# Swaps in a minibinder against a bacterial HIT domain-containing protein

The target is a bacterial HIT domain-containing protein.

Target sequence: MENRDCFYCSKDQALESLMIEITKLNVSTLYLNKDQTHKGRCIIAFDRHVRELFQLKQEERYYFIEDISNVAKVLDQLFHPDKINFAIYGDLVSHLHIHVVPKVKDSPEWGEAFVNSPKSKKYLSQKNYDDLIHEIKIGLKQGGILNGLT

Starting binder sequence: NVRAEIIEESTGEIELSPELREKLRDRLEQQGVPAEGQTVPFMVVIHDEDGEQIPVFVKVLRLPNNEATLDLSITDDDDEETKTGRVRVRFVQ

Nothing here has been measured: the structures and all effects on binding are computed predictions.

## Round 1: Q30D+P55Y

Binder Q30, in helix 1, rests against target K24, and P55, in strand 3, against target R48. With both swaps made, the binder is predicted to bind worse, so the starting design stays the reference.

The variant has no reliable docked structure, so there are no new contacts to read. Aspartate may be too short or tyrosine too bulky, but the two effects cannot be separated.

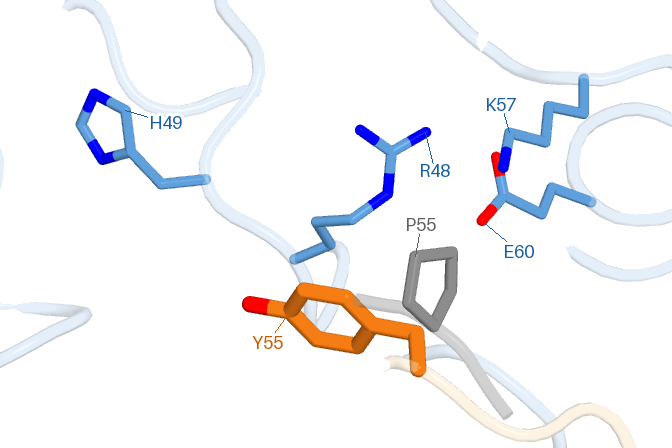
P55Y near target R48, H49, K57 and E60, with the old side chain in gray, the new one in orange and target residues in blue. Only one of the repeated predictions is pictured each time, with dashes for its possible hydrogen bonds; the text follows the consensus of the predictions, so the two can differ.

## Round 2: Q31R

Binder Q31, in helix 1, only grazes target I145, N147 and L149. Taken alone, Q31R is expected to tighten binding, and it becomes the reference.

R31 hydrogen-bonds to target N26 and the backbone of target I145, while its own backbone bonds to that of target N147. Binder V2 also meets target L149, and Q30 trades packing against target K24 for a bond to its backbone. Arginine's length and several hydrogen-bond donors probably let it bridge two stretches of the target.

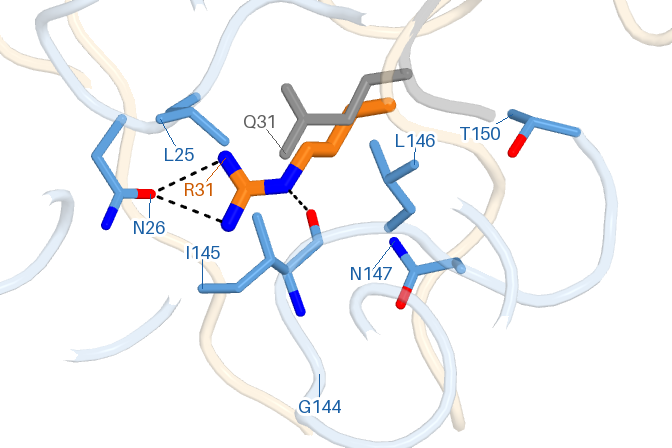
Q31R with target N26, I145, N147 and their neighbors.

## Round 3: R27W+R31Y+G32L+G51Q

Binder R27, in helix 1, contacts target K24 and the L25 backbone, and R31 makes the bridge just described. Loop residue G32 bonds through its backbone to target N147, while G51, in strand 3, skims target M1. The computed consequence for complex formation is a loss, and the reference stands.

W27 hardly reaches the target, Y31 turns to target E21, T23 and K24, L32 meets target I145, and Q51 finds no steady partner. Binder Q30 loses its bonds to target T23 and K24. The bulky replacements seem to give up a polar network that their new contacts cannot make up for.

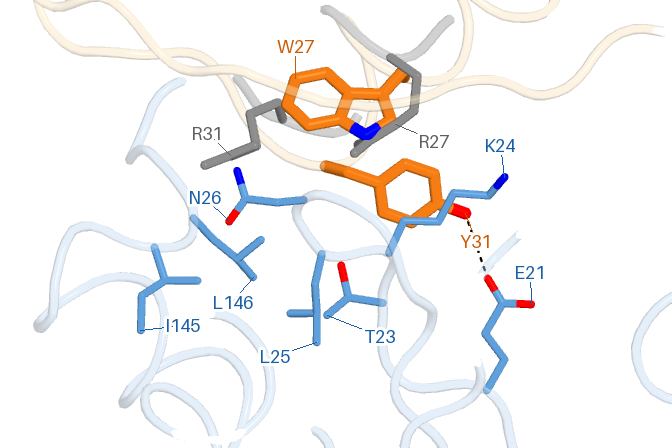
R31Y and R27W with target E21, T23, K24, L25 and N26.

## Round 4: V45I+K59H

Binder V45, in strand 2, sits at the edge of contact with target D47 and R48. K59, in strand 3, forms a salt bridge with target E59. In the prediction, the pair makes the binder stickier, and both swaps join the reference.

I45 now packs against target D47 and R48, and H59 hydrogen-bonds to target Y63, although binder V2, G32 and Q53 each lose a contact. Isoleucine's extra carbon plausibly fills a gap while keeping the branched shape that suits a strand. Either swap could be responsible.

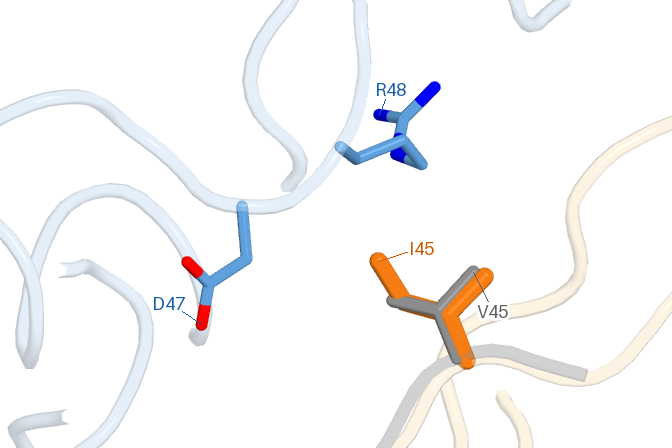
V45I beside target D47 and R48.

## Round 5: P41S+M43V+Q53T+H59K

Binder P41, in a loop, and H59 both contact target Y63. M43, in strand 2, pairs backbones with target N26 and lies against target V27 and F46. Q53, in strand 3, touches target E2 and R48 and bonds to the target H49 backbone. The predicted effect on binding is strongly unfavorable, so none is kept.

No dependable complex emerges. Smaller side chains at 41, 43 and 53 may remove packing at several points at once.

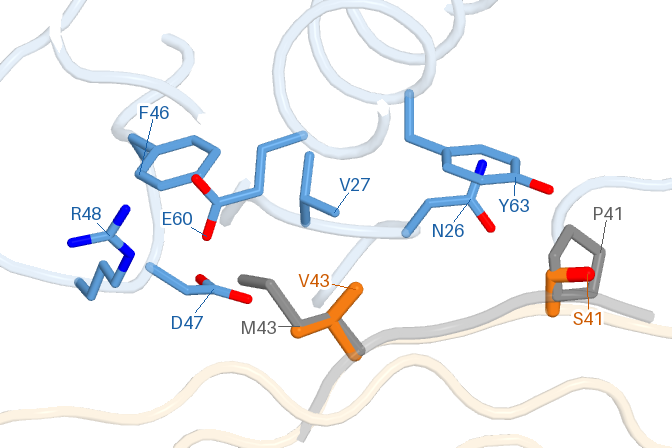
M43V and P41S with target N26, V27, F46 and Y63.

## Round 6: G32A+V33R

Binder loop residues G32 and V33 brush target N147 and G148. If both are swapped, binding is expected to weaken, and the reference is unchanged.

A32 contacts target L146 and R33 scarcely reaches target N147, while binder R31 loses its bonds to the backbones of target I145 and N147. Glycine's flexibility may help place R31, though this pair does not isolate that effect.

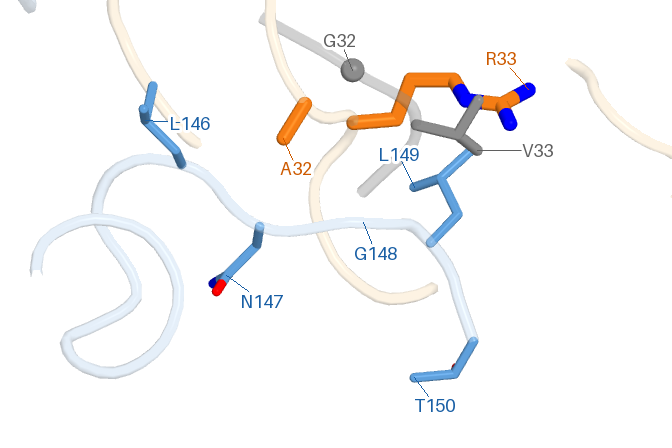
G32A and V33R beside target residues L146 through T150.

## Round 7: Q53M

Binder Q53 lies against target E2 and R48 and hydrogen-bonds to the backbone of target H49. On its own, Q53M is predicted to loosen binding greatly, and it is dropped.

M53 packs against target M1 and E2 but loses the other two contacts. Binder V2 and V33 pick up target L149. Methionine is about as long as glutamine but has no amide, which suggests this site needs the hydrogen bond as well as the reach.

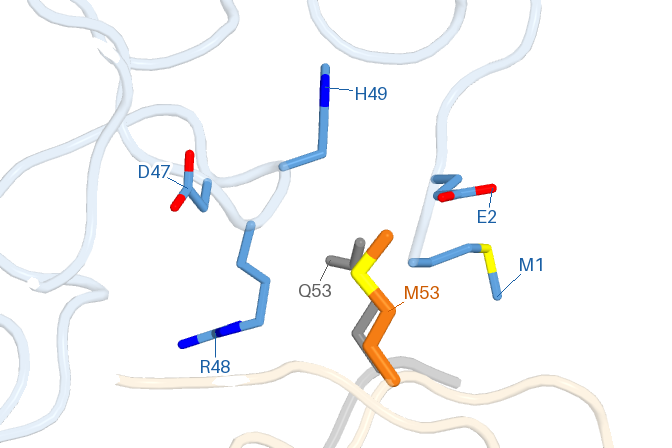
Q53M with target M1, E2, D47, R48 and H49.

## Round 8: V33N+V40H+I45Q+F57Q

Binder loop residues V33 and V40 lightly touch target N147, and I45 rests on target D47 and R48. F57, in strand 3, nestles among target V27, E59, E60 and Y63. The modelled result is a large loss in complex formation, so the reference holds.

The variant cannot be placed on the target with confidence. All four swaps make a hydrophobic residue more polar. Losing the well-surrounded F57 ring is a reasonable suspect, but an unproven one.

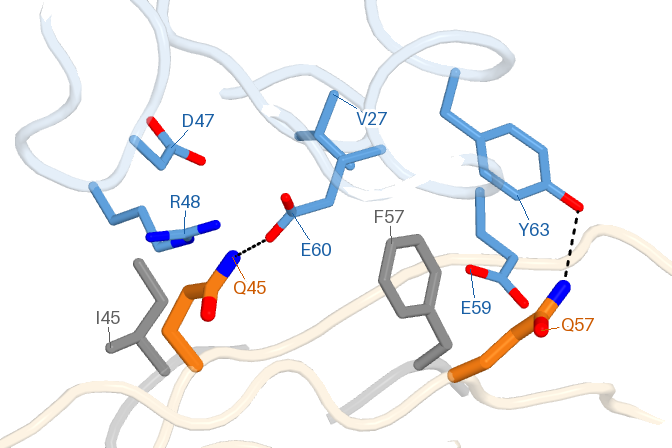
F57Q and I45Q with target V27, D47, R48, E59, E60 and Y63.

## Round 9: M43L+T75D

Binder M43 contacts target N26, V27 and F46, and T75, in strand 4, bonds through its backbone to target K57. These swaps leave the modelled binder far less sticky, and neither is carried forward.

L43 keeps methionine's partners, but D75 barely reaches target K57 despite their opposite charges. Binder I45 loses target D47, and F57 loses target E60. Branched leucine might displace its neighbors, or aspartate, a poor strand former, might disturb strand 4.

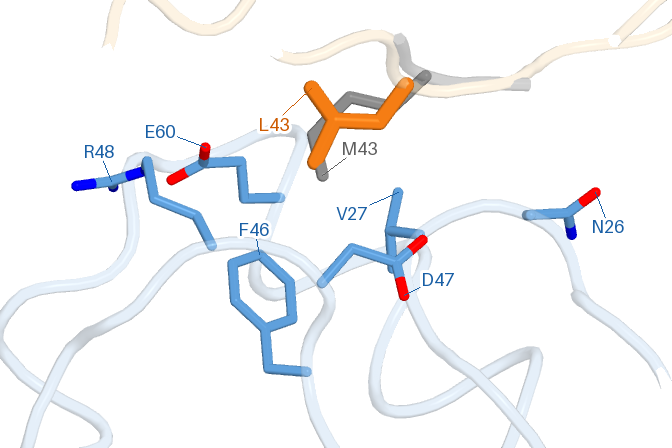
M43L with target N26, V27, F46, D47, R48 and E60.

## Round 10: G32A+V87A

Binder G32 has only glancing contact with target N147 and G148, and V87, in strand 5, has no stable target contact. For binding, the pair is computed to be unfavorable, and the reference stays.

A32 now meets target G144, and A87 remains out of contact. The backbones of binder residues 29 to 31 form new bonds to target N147, but R31 loses its earlier bonds to the target backbone, and R27 loses one to target N26. Both G32A variants disrupt the same R31 bonds, which strengthens the case for glycine.

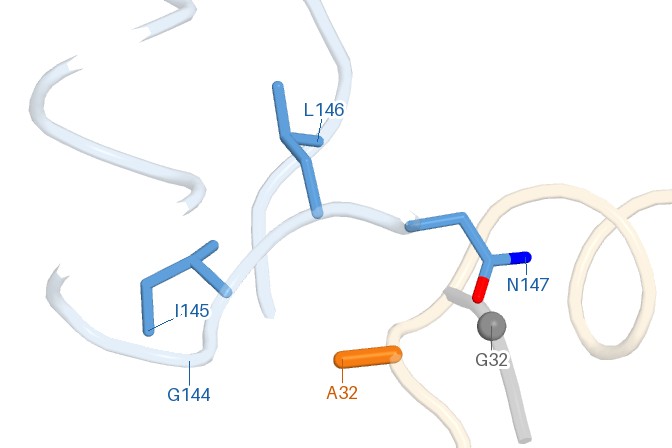
G32A near target G144 through N147, with the old binder laid onto the new pose.

## Round 11: V33R+P34V+T39E+E81V

All four sit in binder loops. V33 and P34 graze target N147, while T39 and E81 have no steady partner. With these swaps, the binder is predicted to bind far better, and this variant becomes the reference.

V34 packs against target N147 and E39 against target G148; R33 and V81 make no lasting contact. Binder V40 gains packing with target Y63 and a backbone-to-backbone bond with target G148. R31 exchanges its bonds to the target backbone for packing against target N147, and R27 loses its bond to target N26. The loop seems to hold the target's C-terminal tail in a new way, though no single swap can take the credit.

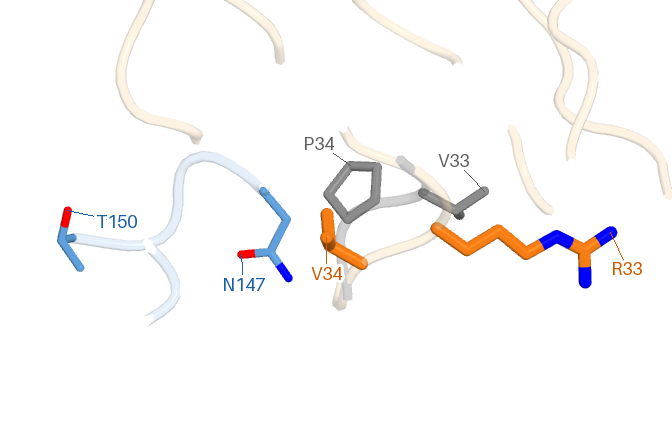
P34V and V33R with target N147 and T150.

## Round 12: R31F+E39Q+M43Q+D77E

Binder R31 contacts target N26 and N147, E39 meets target G148, and M43 touches target N26, V27, F46 and E60. Loop residue D77 skims target K57. Taken together, the swaps are expected to weaken binding sharply, and all are discarded.

F31 moves to target L146, Q39 loses contact, and E77 still only skims target K57. Q43 keeps its backbone bond but loses target F46, and binder V34 and V40 lose their new contacts. A looser hold on the tail and a polar group in a hydrophobic patch could both contribute.

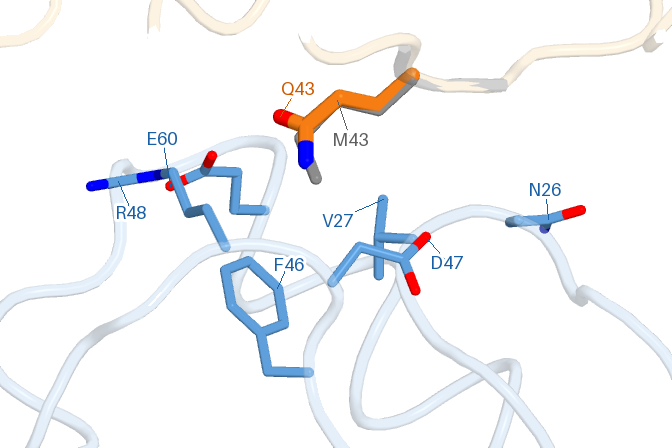
M43Q with target N26, V27, F46 and E60.

## Round 13: S10D+K83A

Neither binder S10, in a loop, nor K83, in strand 5, steadily touches the target. The predicted consequence is a large loss in complex formation, leaving the reference in place.

The new residues make no steady contact either, yet binder V34 loses target N147, and V40 loses target Y63 and its bond to target G148. The contacts do not explain how these swaps cause that.

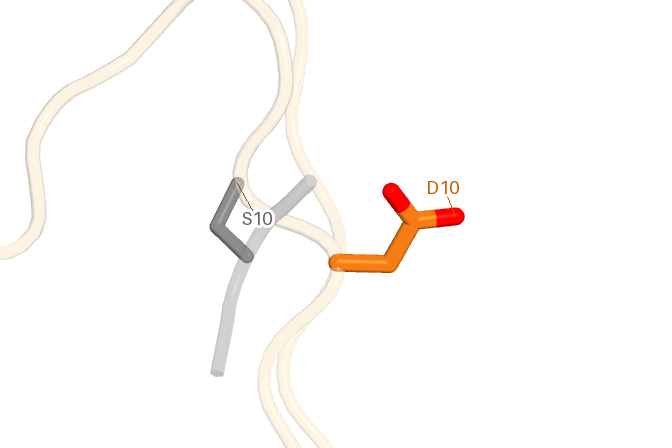
S10D, with no target residue close enough to draw.

## Round 14: T82I+V92T

Binder T82 and V92 lie in strand 5, without stable target contacts. The swaps make the modelled binder about as sticky as before, and the reference is retained.

I82 and T92 also stay off the target. Both preserve a branched, strand-friendly shape, which may be why they are tolerated.

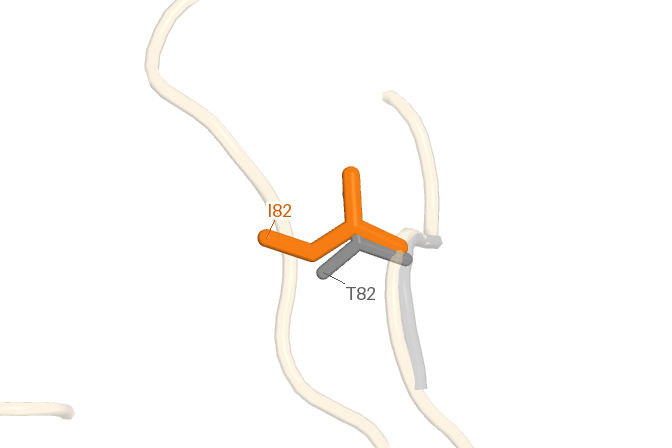
T82I, with no target residue near enough to show.

## Round 15: Q30E+E39Q+E52F+F57H

Binder Q30 hydrogen-bonds to target T23 and the K24 backbone, and E39 touches target G148. E52, in strand 3, packs against target M1 and bonds to its backbone, while F57 sits among target V27, E59, E60 and Y63. The computed effect on binding is strongly unfavorable, so the set is dropped.

There is no trustworthy bound structure. Four interface residues change together, so the cause is unclear, although both variants that replace F57 with something more polar end this way.

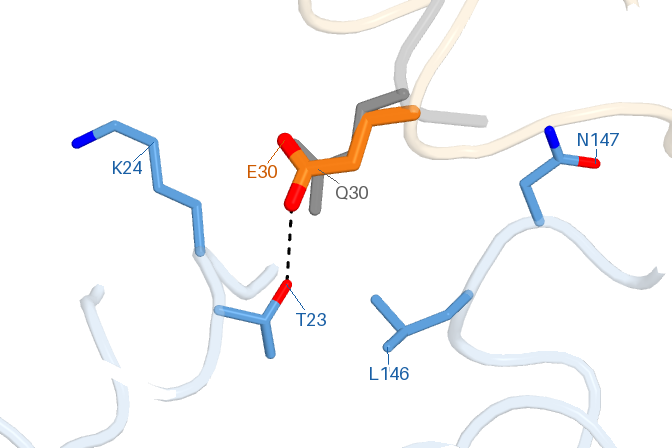
Q30E with target T23, K24, L146 and N147.

## Round 16: D77G

Binder D77 makes only marginal contact with target K57. If it becomes glycine, the binder is predicted to bind far worse, so aspartate stays.

G77 has no steady partner. Elsewhere, binder V40 loses its packing and bond with target G148, and R31 goes from packing against target N147 to a backbone bond with it. Added loop flexibility or lost charge might matter, but the local contacts do not account for so large an effect.

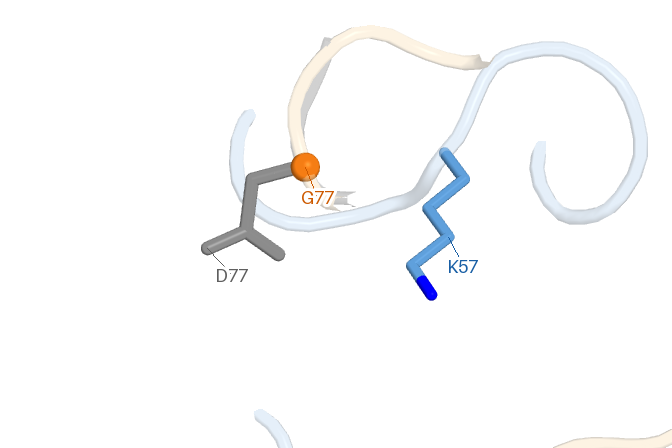
D77G beside target K57.

## Round 17: E80K

Binder E80 is a loop residue with no persistent target contact. By itself, E80K is expected to make binding much weaker, and it is not kept.

K80 makes no steady contact either, but binder R31 and V34 lose their packing against target N147, and V40 loses its bond to target G148. Reversing a charge in this acidic loop could weaken attraction to target K57, though that does not directly explain the changes at the tail.

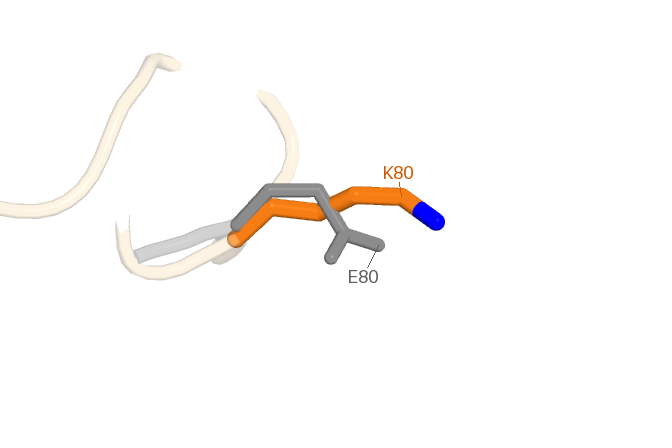
E80K, with no target residue within drawing range.

## The best design and what this target wants

The best design is the round 11 variant, Q31R+V33R+P34V+T39E+V45I+K59H+E81V relative to the start. It is predicted to bind far better than the starting binder, and its interface is modelled with confidence.

Final binder sequence: NVRAEIIEESTGEIELSPELREKLRDRLEQRGRVAEGQEVPFMVIIHDEDGEQIPVFVHVLRLPNNEATLDLSITDDDDEVTKTGRVRVRFVQ

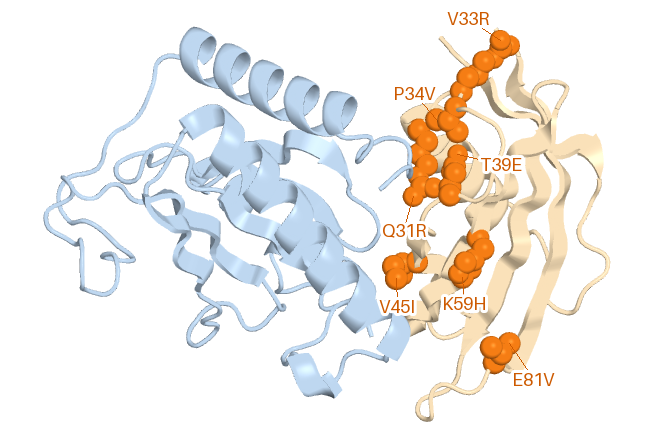
The whole final complex, with the target in pale blue, the binder in pale orange and side chains that differ from the start as orange spheres.

The predictions favor a hydrophobic center on the binder's strands. M43 lies against target V27 and F46 and pairs backbones with target N26, F57 sits by target V27 and Y63, and I45 reaches target D47 and R48. H59, which arrives together with I45, ends up bonded to target E59.

Around that center, they favor long polar side chains that can hydrogen-bond, often to the target's backbone. Binder R27, Q30 and R31 line target T23 to N26, and Q53 reaches target H49. Single swaps give the clearest support for R31 and Q53. The best design also holds the target's tail at N147 and G148 through binder V34, E39 and V40, and several variants with much weaker predicted binding lose the V40 backbone bond.

The predictions argue against removing the amide at binder position 53 and against D77G or E80K in the acidic loop. With less certainty, because those swaps come in groups, they also argue against replacing G32, M43 or F57, or putting aromatics at 27 and 31. Positions off the interface are not automatically free to change: T82I+V92T is predicted to be harmless, while S10D+K83A is predicted to cost a great deal.